# Nanobody mutations against an Enterobacter arginine repressor

Target, arginine repressor from the Enterobacter cloacae complex: MNPQLRPAPDAARTVSEMVVSVEHNSEFILIHTVAGYGRAVARILDYHQLPEILGVVAGSSIVWVAPRVVKRTALVHKQINYFTQNALIFTKNRLH

Starting nanobody, numbered sequentially along the chain: QVQLVESGGGSAQPGGSLRLSCAVSGSGIDIFLMGWFRQAPGKQRELVARIDTDFGTINYADSVKGRFTISRDNGWNTVYLQSNSLKPEDSAVYYCNVLVFLRDVRLLAEYWGQGTQVTVSS

Backbone model:
Amino acid sequence: MNPQLRPAPDAARTVSEMVVSVEHNSEFILIHTVAGYGRAVARILDYHQLPEILGVVAGSSIVWVAPRVVKRTALVHKQINYFTQNALIFTKNRLH
Amino acid sequence: QVQLVESGGGSAQPGGSLRLSCAVSGSGIDIFLMGWFRQAPGKQRELVARIDTDFGTINYADSVKGRFTISRDNGWNTVYLQSNSLKPEDSAVYYCNVLVFLRDVRLLAEYWGQGTQVTVSS
Repeated sequence: MNPQLRPAPDAARTVSEMVVSVEHNSEFILIHTVAGYGRAVARILDYHQLPEILGVVAGSSIVWVAPRVVKRTALVHKQINYFTQNALIFTKNRLH
Repeated sequence: QVQLVESGGGSAQPGGSLRLSCAVSGSGIDIFLMGWFRQAPGKQRELVARIDTDFGTINYADSVKGRFTISRDNGWNTVYLQSNSLKPEDSAVYYCNVLVFLRDVRLLAEYWGQGTQVTVSS
């Protein structure tokens, strides 16, 4: 235990802090992430099992999202933006 | 609960080497990123090196490229920073940093180590 670090209150940041942009071309959505965060963003997105998403594929700094229905791509884009702005990342200092 | 155990800091002469270690433990977690940040007095905390757990993609700060090497032991959930050709400018508190998914609560969580001092004589 490092006594110079006090227990920090749980700090909540949103997933949007790891996201550079969310774009679409009316056929699929691309999430550009801060370097190295692609799979983390993809995991939390995939885990929530959004019904309008057919699937996701992640690279190191990008997430490709297939909408279940292509005509609804813009809706899925809005749903993804809302999700990333509200999904939380906890930040904790380790002091036990 | 997630625990980070840092080791390997200390003093070095210019041109010397140190090897930092950070062991990550916890149940019900998936680790996505592991790495090191550092903070010198009066400066902001800065990325030193980070490694992605699946693709092995590594990012280094320009100031340490060619001198520092990040690596990971996948079987032990430990990240290492081999710091060679040390300079006085490398003196800082070095912090282990990990990003994990906590399966039980379905959240991403970022954990910081308590920090270990690296001091390179001027």

Nothing was tested at the bench: all structures and effects on binding are a model's predictions.

## Mutant 1: Asp30Ser, Leu108Phe

With Asp30Ser and Leu108Phe, the nanobody ranked about level with the start, which remained the working design. In CDR1, Ser30 gave up the aspartate's salt bridge to target Arg43. In CDR3, Phe108 kept the leucine's contacts with target Ala40, Ile44 and Ile89 and its backbone hydrogen bonding to Phe90. It also reached Arg43, which binder Phe101 left as the nanobody shifted. The mutations may have been individually neutral or may have offset each other.

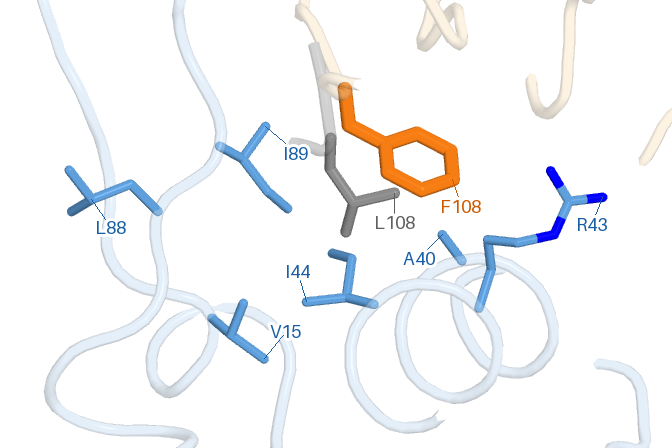
Leu108Phe near target Ala40, Arg43, Ile44 and Ile89, with the old side chain gray, the new one orange and target residues blue. Only one of the repeated predictions is pictured each time, with dashes for its possible hydrogen bonds; the text follows the consensus of the predictions, so the two can differ.

## Mutant 2: Asp30Tyr, Phe32Trp, Arg106Thr, Tyr111Ile

Combining Asp30Tyr, Phe32Trp, Arg106Thr and Tyr111Ile ranked far worse. The complex could not be modelled reliably, leaving the cause open. Previously, binder Asp30 and Phe32 had both met target Arg43, Arg106 had hydrogen-bonded to target Tyr47, and Tyr111 had rested against target Lys92.

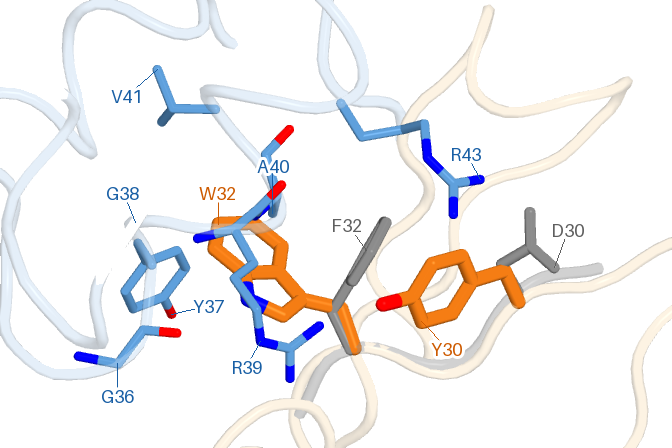
Phe32Trp and Asp30Tyr, overlaid on the earlier pose near target Arg39, Ala40 and Arg43.

## Mutant 3: Glu110Tyr

Glu110Tyr ranked worse, and its placement on the target was uncertain. Glu110, in CDR3, had formed a salt bridge with target Arg13 and hydrogen bonds with Thr91 and the backbone of Phe90 and Lys92. Tyrosine is neutral and bulkier, so losing the charge pair beside this target strand plausibly hurt.

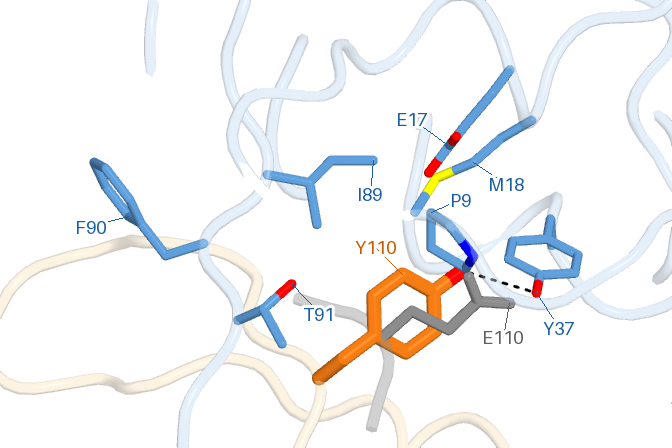
Glu110Tyr with target Tyr37, Ile89, Phe90 and Thr91.

## Mutant 4: Leu108Tyr, Glu110Met

Leu108Tyr together with Glu110Met ranked far worse, with no dependable binding arrangement. Methionine cannot replace the salt bridge to target Arg13, and tyrosine brings a hydroxyl to a position that had faced hydrophobic Ile44 and Ile89. Either could have contributed.

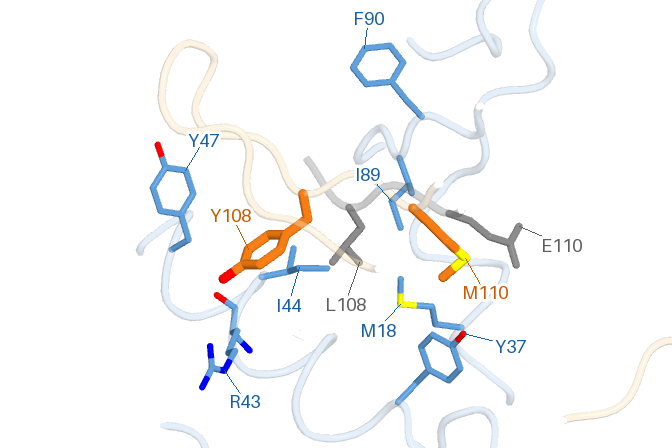
Leu108Tyr and Glu110Met with target Tyr37, Ile44, Ile89 and Phe90.

## Mutant 5: Leu107Gln

Leu107Gln ranked far better and became the working design. Like the leucine, this CDR3 glutamine lay against target Phe90, while the nanobody repositioned and its Ala109 gained contact with target Lys92. A polar amide may suit a partly exposed position, but these contacts do not explain so large a gain.

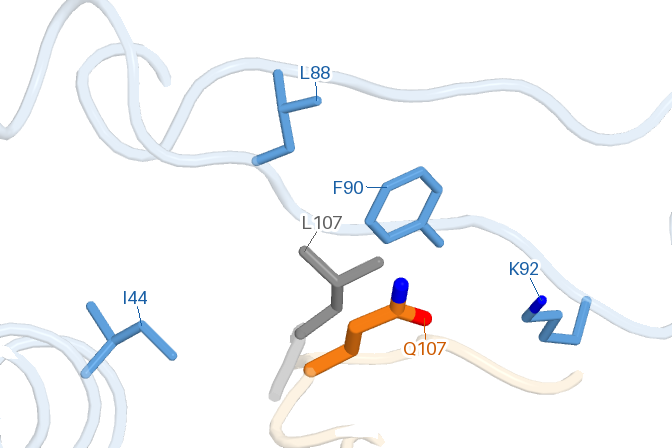
Leu107Gln with target Leu88, Phe90 and Lys92.

## Mutant 6: Arg50Gly, Asp52Phe

The CDR2 pair Arg50Gly and Asp52Phe ranked far worse. Arg50 had hydrogen-bonded to the backbone of target Ala35, and Asp52 to target Ser60. Neither replacement held a lasting contact, and binder Leu33 left target Gly36 as the nanobody moved. The polar side chains had probably helped position CDR2 against these target loops.

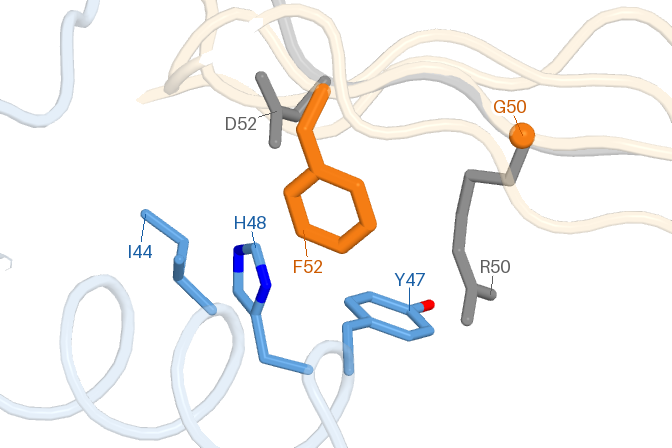
Asp52Phe and Arg50Gly with target Ile44, Tyr47 and His48, the old binder overlaid on the new pose.

## Mutant 7: Leu108Ile

On its own, Leu108Ile ranked worse. Isoleucine retained target Ile44, Ile89 and the Phe90 backbone but lost Ala40. Nearby contacts rearranged, with binder Asp54 replacing Asp30 as the partner of target Arg43. Branching closer to the backbone may have fitted less well in this setting.

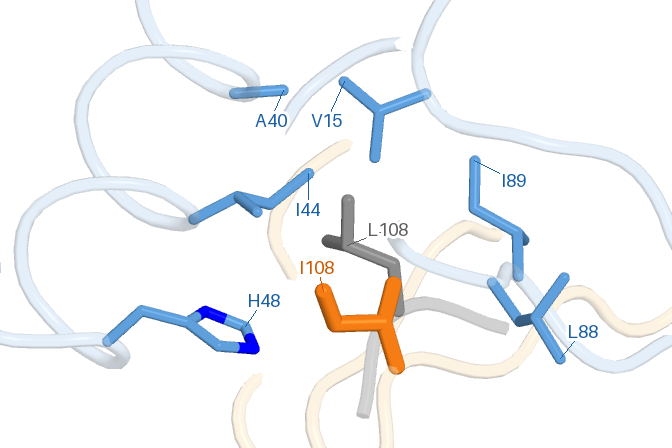
Leu108Ile with target Ala40, Ile44 and Ile89.

## Mutant 8: Asp30Asn, Phe32His, Leu33His, Phe55Tyr

The set Asp30Asn, Phe32His, Leu33His and Phe55Tyr ranked worse. Asn30 still touched target Arg43 but had no charge to pair with it. His32 added a hydrogen bond to Arg43, His33 formed one to the target's Gly36 backbone, and binder position 55 switched from target Gly59 to Arg39. The new bonds perhaps failed to repay the lost salt bridge and hydrophobic surface.

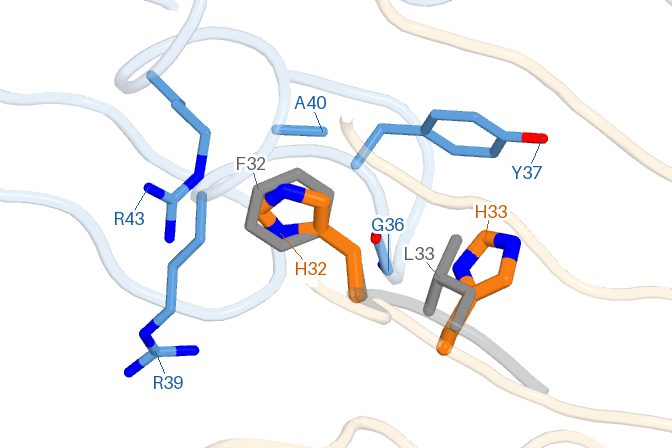
Phe32His and Leu33His with target Gly36, Tyr37, Arg39 and Arg43.

## Mutant 9: Leu33Gln

The single CDR1 mutation Leu33Gln also ranked worse. Leucine had covered target Gly36 and Tyr37, whereas glutamine only hydrogen-bonded to the Gly36 backbone. Nonpolar contact appeared more valuable here, as an amide must shed water to enter an interface.

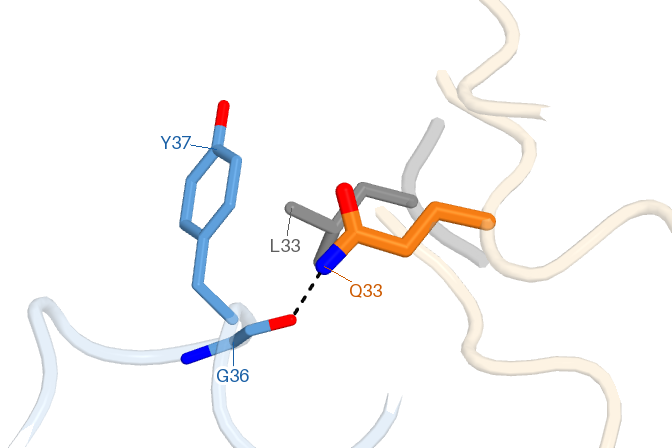
Leu33Gln with target Gly36 and Tyr37.

## Mutant 10: Asp30Trp, Thr57His, Leu99Met, Tyr111Asn

A mutant carrying Asp30Trp, Thr57His, Leu99Met and Tyr111Asn ranked far worse and could not be placed with confidence. The original side chains had paired with target Arg43, grazed Ser60, and contacted Tyr37 and Lys92, respectively. No single mutation could be blamed.

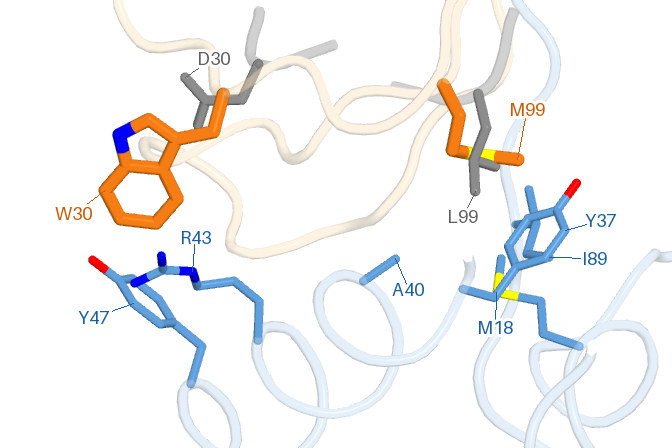
Leu99Met and Asp30Trp with target Tyr37, Ala40, Arg43 and Ile89.

## Mutant 11: Phe101Ser, Arg106Lys

Phe101Ser with Arg106Lys ranked better, and both CDR3 mutations joined Gln107 in the working design. Phe101 had leaned on target Arg43, while Ser101 hydrogen-bonded to Arg43 and Tyr47. Lys106 stayed against Tyr47 without the arginine's hydrogen bond. A small hydroxyl may suit these polar groups on the target helix, although neither mutation was tried alone.

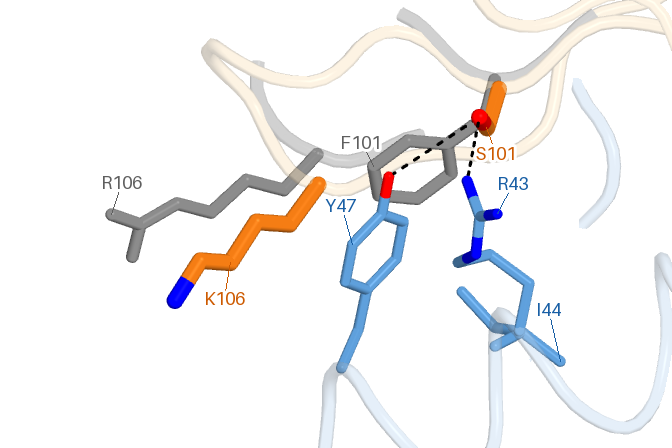
Phe101Ser and Arg106Lys with target Arg43, Ile44 and Tyr47.

## Mutant 12: Leu108Ile, Tyr111Thr

Pairing Leu108Ile with Tyr111Thr ranked far worse. Ile108 kept the leucine's contacts and added target Arg43, but Thr111 only brushed target Lys92, where tyrosine had covered Lys92 and Asn93. In the altered orientation, binder Asp54 lost its salt bridge to target Arg39, and Phe55 left Arg39 and Gly59. The cost may have come partly from this loosening of CDR2.

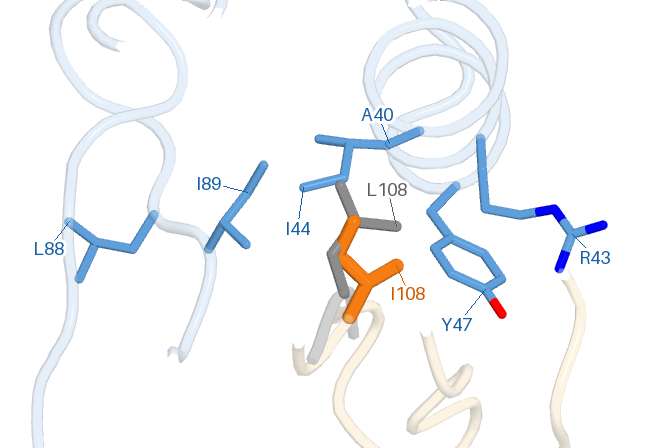
Leu108Ile with target Ala40, Arg43, Ile44 and Ile89.

## Mutant 13: Leu33Ala, Asp54Tyr, Ala109Pro, Tyr111Phe

Together, Leu33Ala, Asp54Tyr, Ala109Pro and Tyr111Phe ranked far worse, yielding no trustworthy complex. Alanine shortened the side chain facing target Tyr37, and Tyr54 removed the charge paired with target Arg39. Proline could also have strained CDR3 beside target Lys92. These possibilities could not be separated.

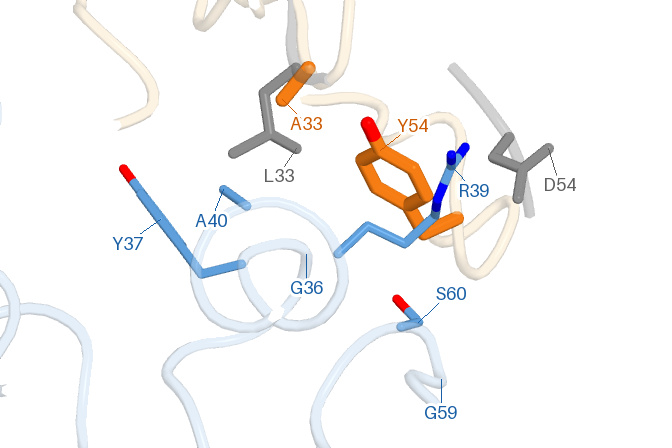
Asp54Tyr and Leu33Ala, overlaid on the earlier pose near target Gly36, Tyr37 and Arg39.

## Mutant 14: Ser101Pro, Glu110Asp

Ser101Pro plus Glu110Asp ranked far worse, and the binding geometry was unresolved. Proline lacks the hydroxyl available to target Arg43 and Tyr47. Aspartate keeps the negative charge but may be too short to reach target Arg13 and Thr91.

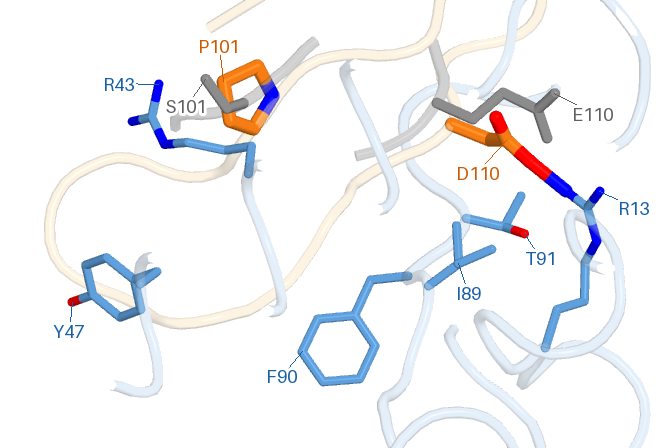
Glu110Asp and Ser101Pro with target Arg13, Arg43, Tyr47 and Thr91.

## Mutant 15: Phe32Leu, Leu33Asn, Arg50Tyr, Ala109Arg

With Phe32Leu, Leu33Asn, Arg50Tyr and Ala109Arg, the design ranked worse. Leu32 kept target Ala40 but lost Arg39 and Arg43. Asn33 hydrogen-bonded to the target's Gly36 backbone, and Tyr50 settled against target Tyr37, which the arginine had only skimmed. Arg109 reached target Phe90 but put a positive charge near Lys92. That repulsion and the reduced CDR1 packing were both plausible costs.

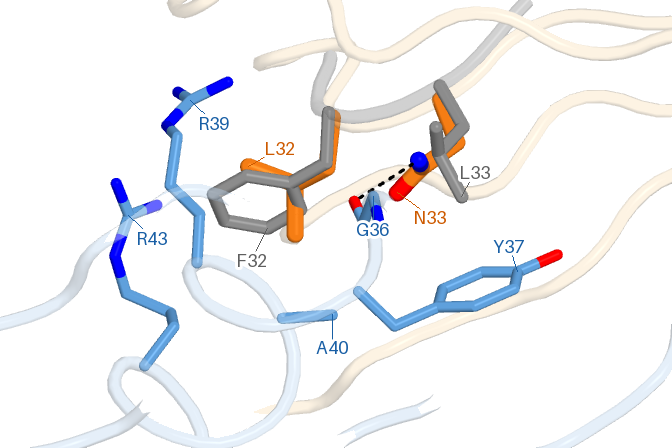
Phe32Leu and Leu33Asn with target Gly36, Arg39, Ala40 and Arg43.

## Mutant 16: Leu99Phe

Leu99Phe alone ranked worse. The CDR3 leucine had touched only target Tyr37, and the larger ring also reached Ala40 and Ile89. The nanobody shifted, bringing its Leu33 to target Arg39 and Ala40 but breaking its Asp30 salt bridge to Arg43 and its Phe32 contact with Arg39. In this background, the added packing apparently did not offset the rearrangement.

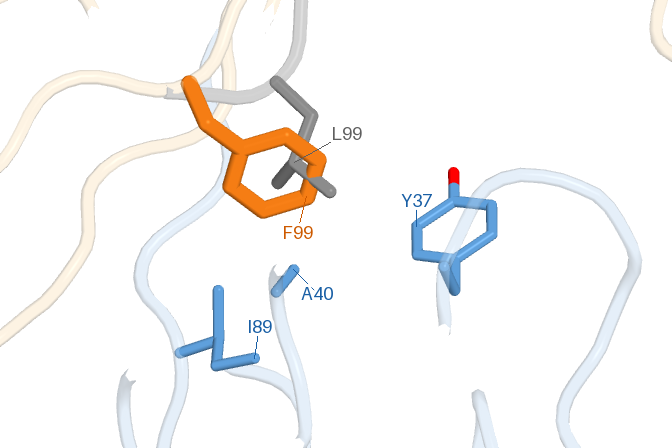
Leu99Phe with target Tyr37, Ala40 and Ile89.

## Mutant 17: Leu99Phe, Arg103Pro, Leu108Ile, Tyr111Thr

The combination of Leu99Phe, Arg103Pro, Leu108Ile and Tyr111Thr ranked better and became the working design. Phe99 again spanned target Tyr37, Ala40 and Ile89. Pro103 lay against target Tyr47, which the arginine had scarcely reached, and Ile108 added Arg43 and Tyr47 to the leucine's contacts. Thr111 made only glancing contact with target Lys92. As the nanobody reoriented, its Asp30 bridge was lost and framework Phe37 and Leu47 met target Tyr37 and Ala35.

Leu99Phe, and Leu108Ile with Tyr111Thr, had ranked worse separately. Proline may have shaped CDR3 to accommodate them, or they may have complemented each other, but Arg103Pro was never isolated.

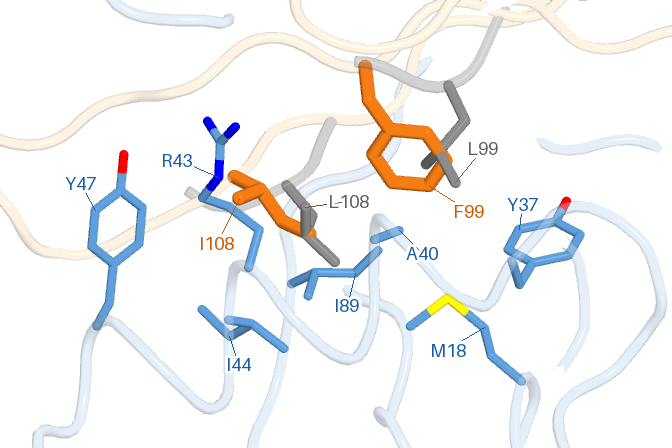
Leu108Ile and Leu99Phe with target Tyr37, Ala40, Ile44, Tyr47 and Ile89.

## The final design and what the target wants

Mutant 17 was the best overall, ranking far better than the start with a confidently predicted interface. It carried Leu99Phe, Phe101Ser, Arg103Pro, Arg106Lys, Leu107Gln, Leu108Ile and Tyr111Thr, all in CDR3.

Final sequence: QVQLVESGGGSAQPGGSLRLSCAVSGSGIDIFLMGWFRQAPGKQRELVARIDTDFGTINYADSVKGRFTISRDNGWNTVYLQSNSLKPEDSAVYYCNVFVSLPDVKQIAETWGQGTQVTVSS

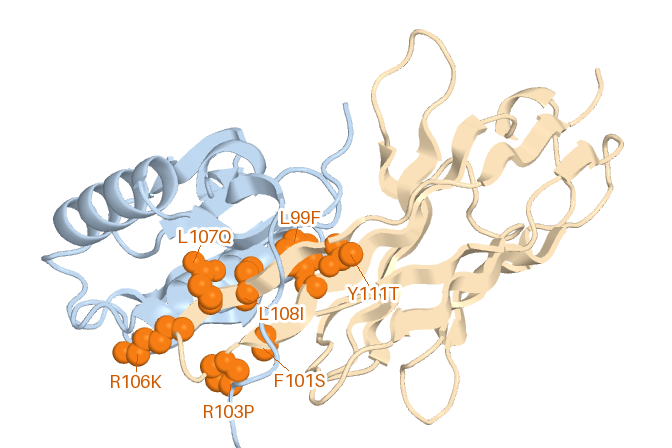
The whole final complex, with the target pale blue, the binder pale orange and side chains that differ from the start as orange spheres.

The predictions favored a CDR3 that hydrogen-bonds along the backbone of the target's Phe90–Lys92 strand through binder positions 108 and 110, continued by framework Trp112. Glutamate suited position 110, pairing with target Arg13 and bonding to Thr91. Hydrophobic side chains at binder 99 and 108 covered target Tyr37, Ala40, Ile44 and Ile89, with Phe99 and Ile108 favored only in the final combination. Binder Phe32 and Leu33 extended this packing along the helix.

Around that core, the predictions favored glutamine at binder 107, which finally hydrogen-bonded to the target's Leu88 backbone, and serine at 101 beside Arg43, accompanied by Lys106 and Pro103 against Tyr47. Acidic CDR2 residues complemented the helix's arginines, with Asp52 ultimately pairing with Arg39 and Asp54 with Arg43. The original Asp30 bridge was dispensable.

The predictions disfavored replacing Glu110 or making position 33 polar. Less certainly, because these mutations came in groups, they argued against removing CDR2's charged residues or placing a positive charge near target Lys92.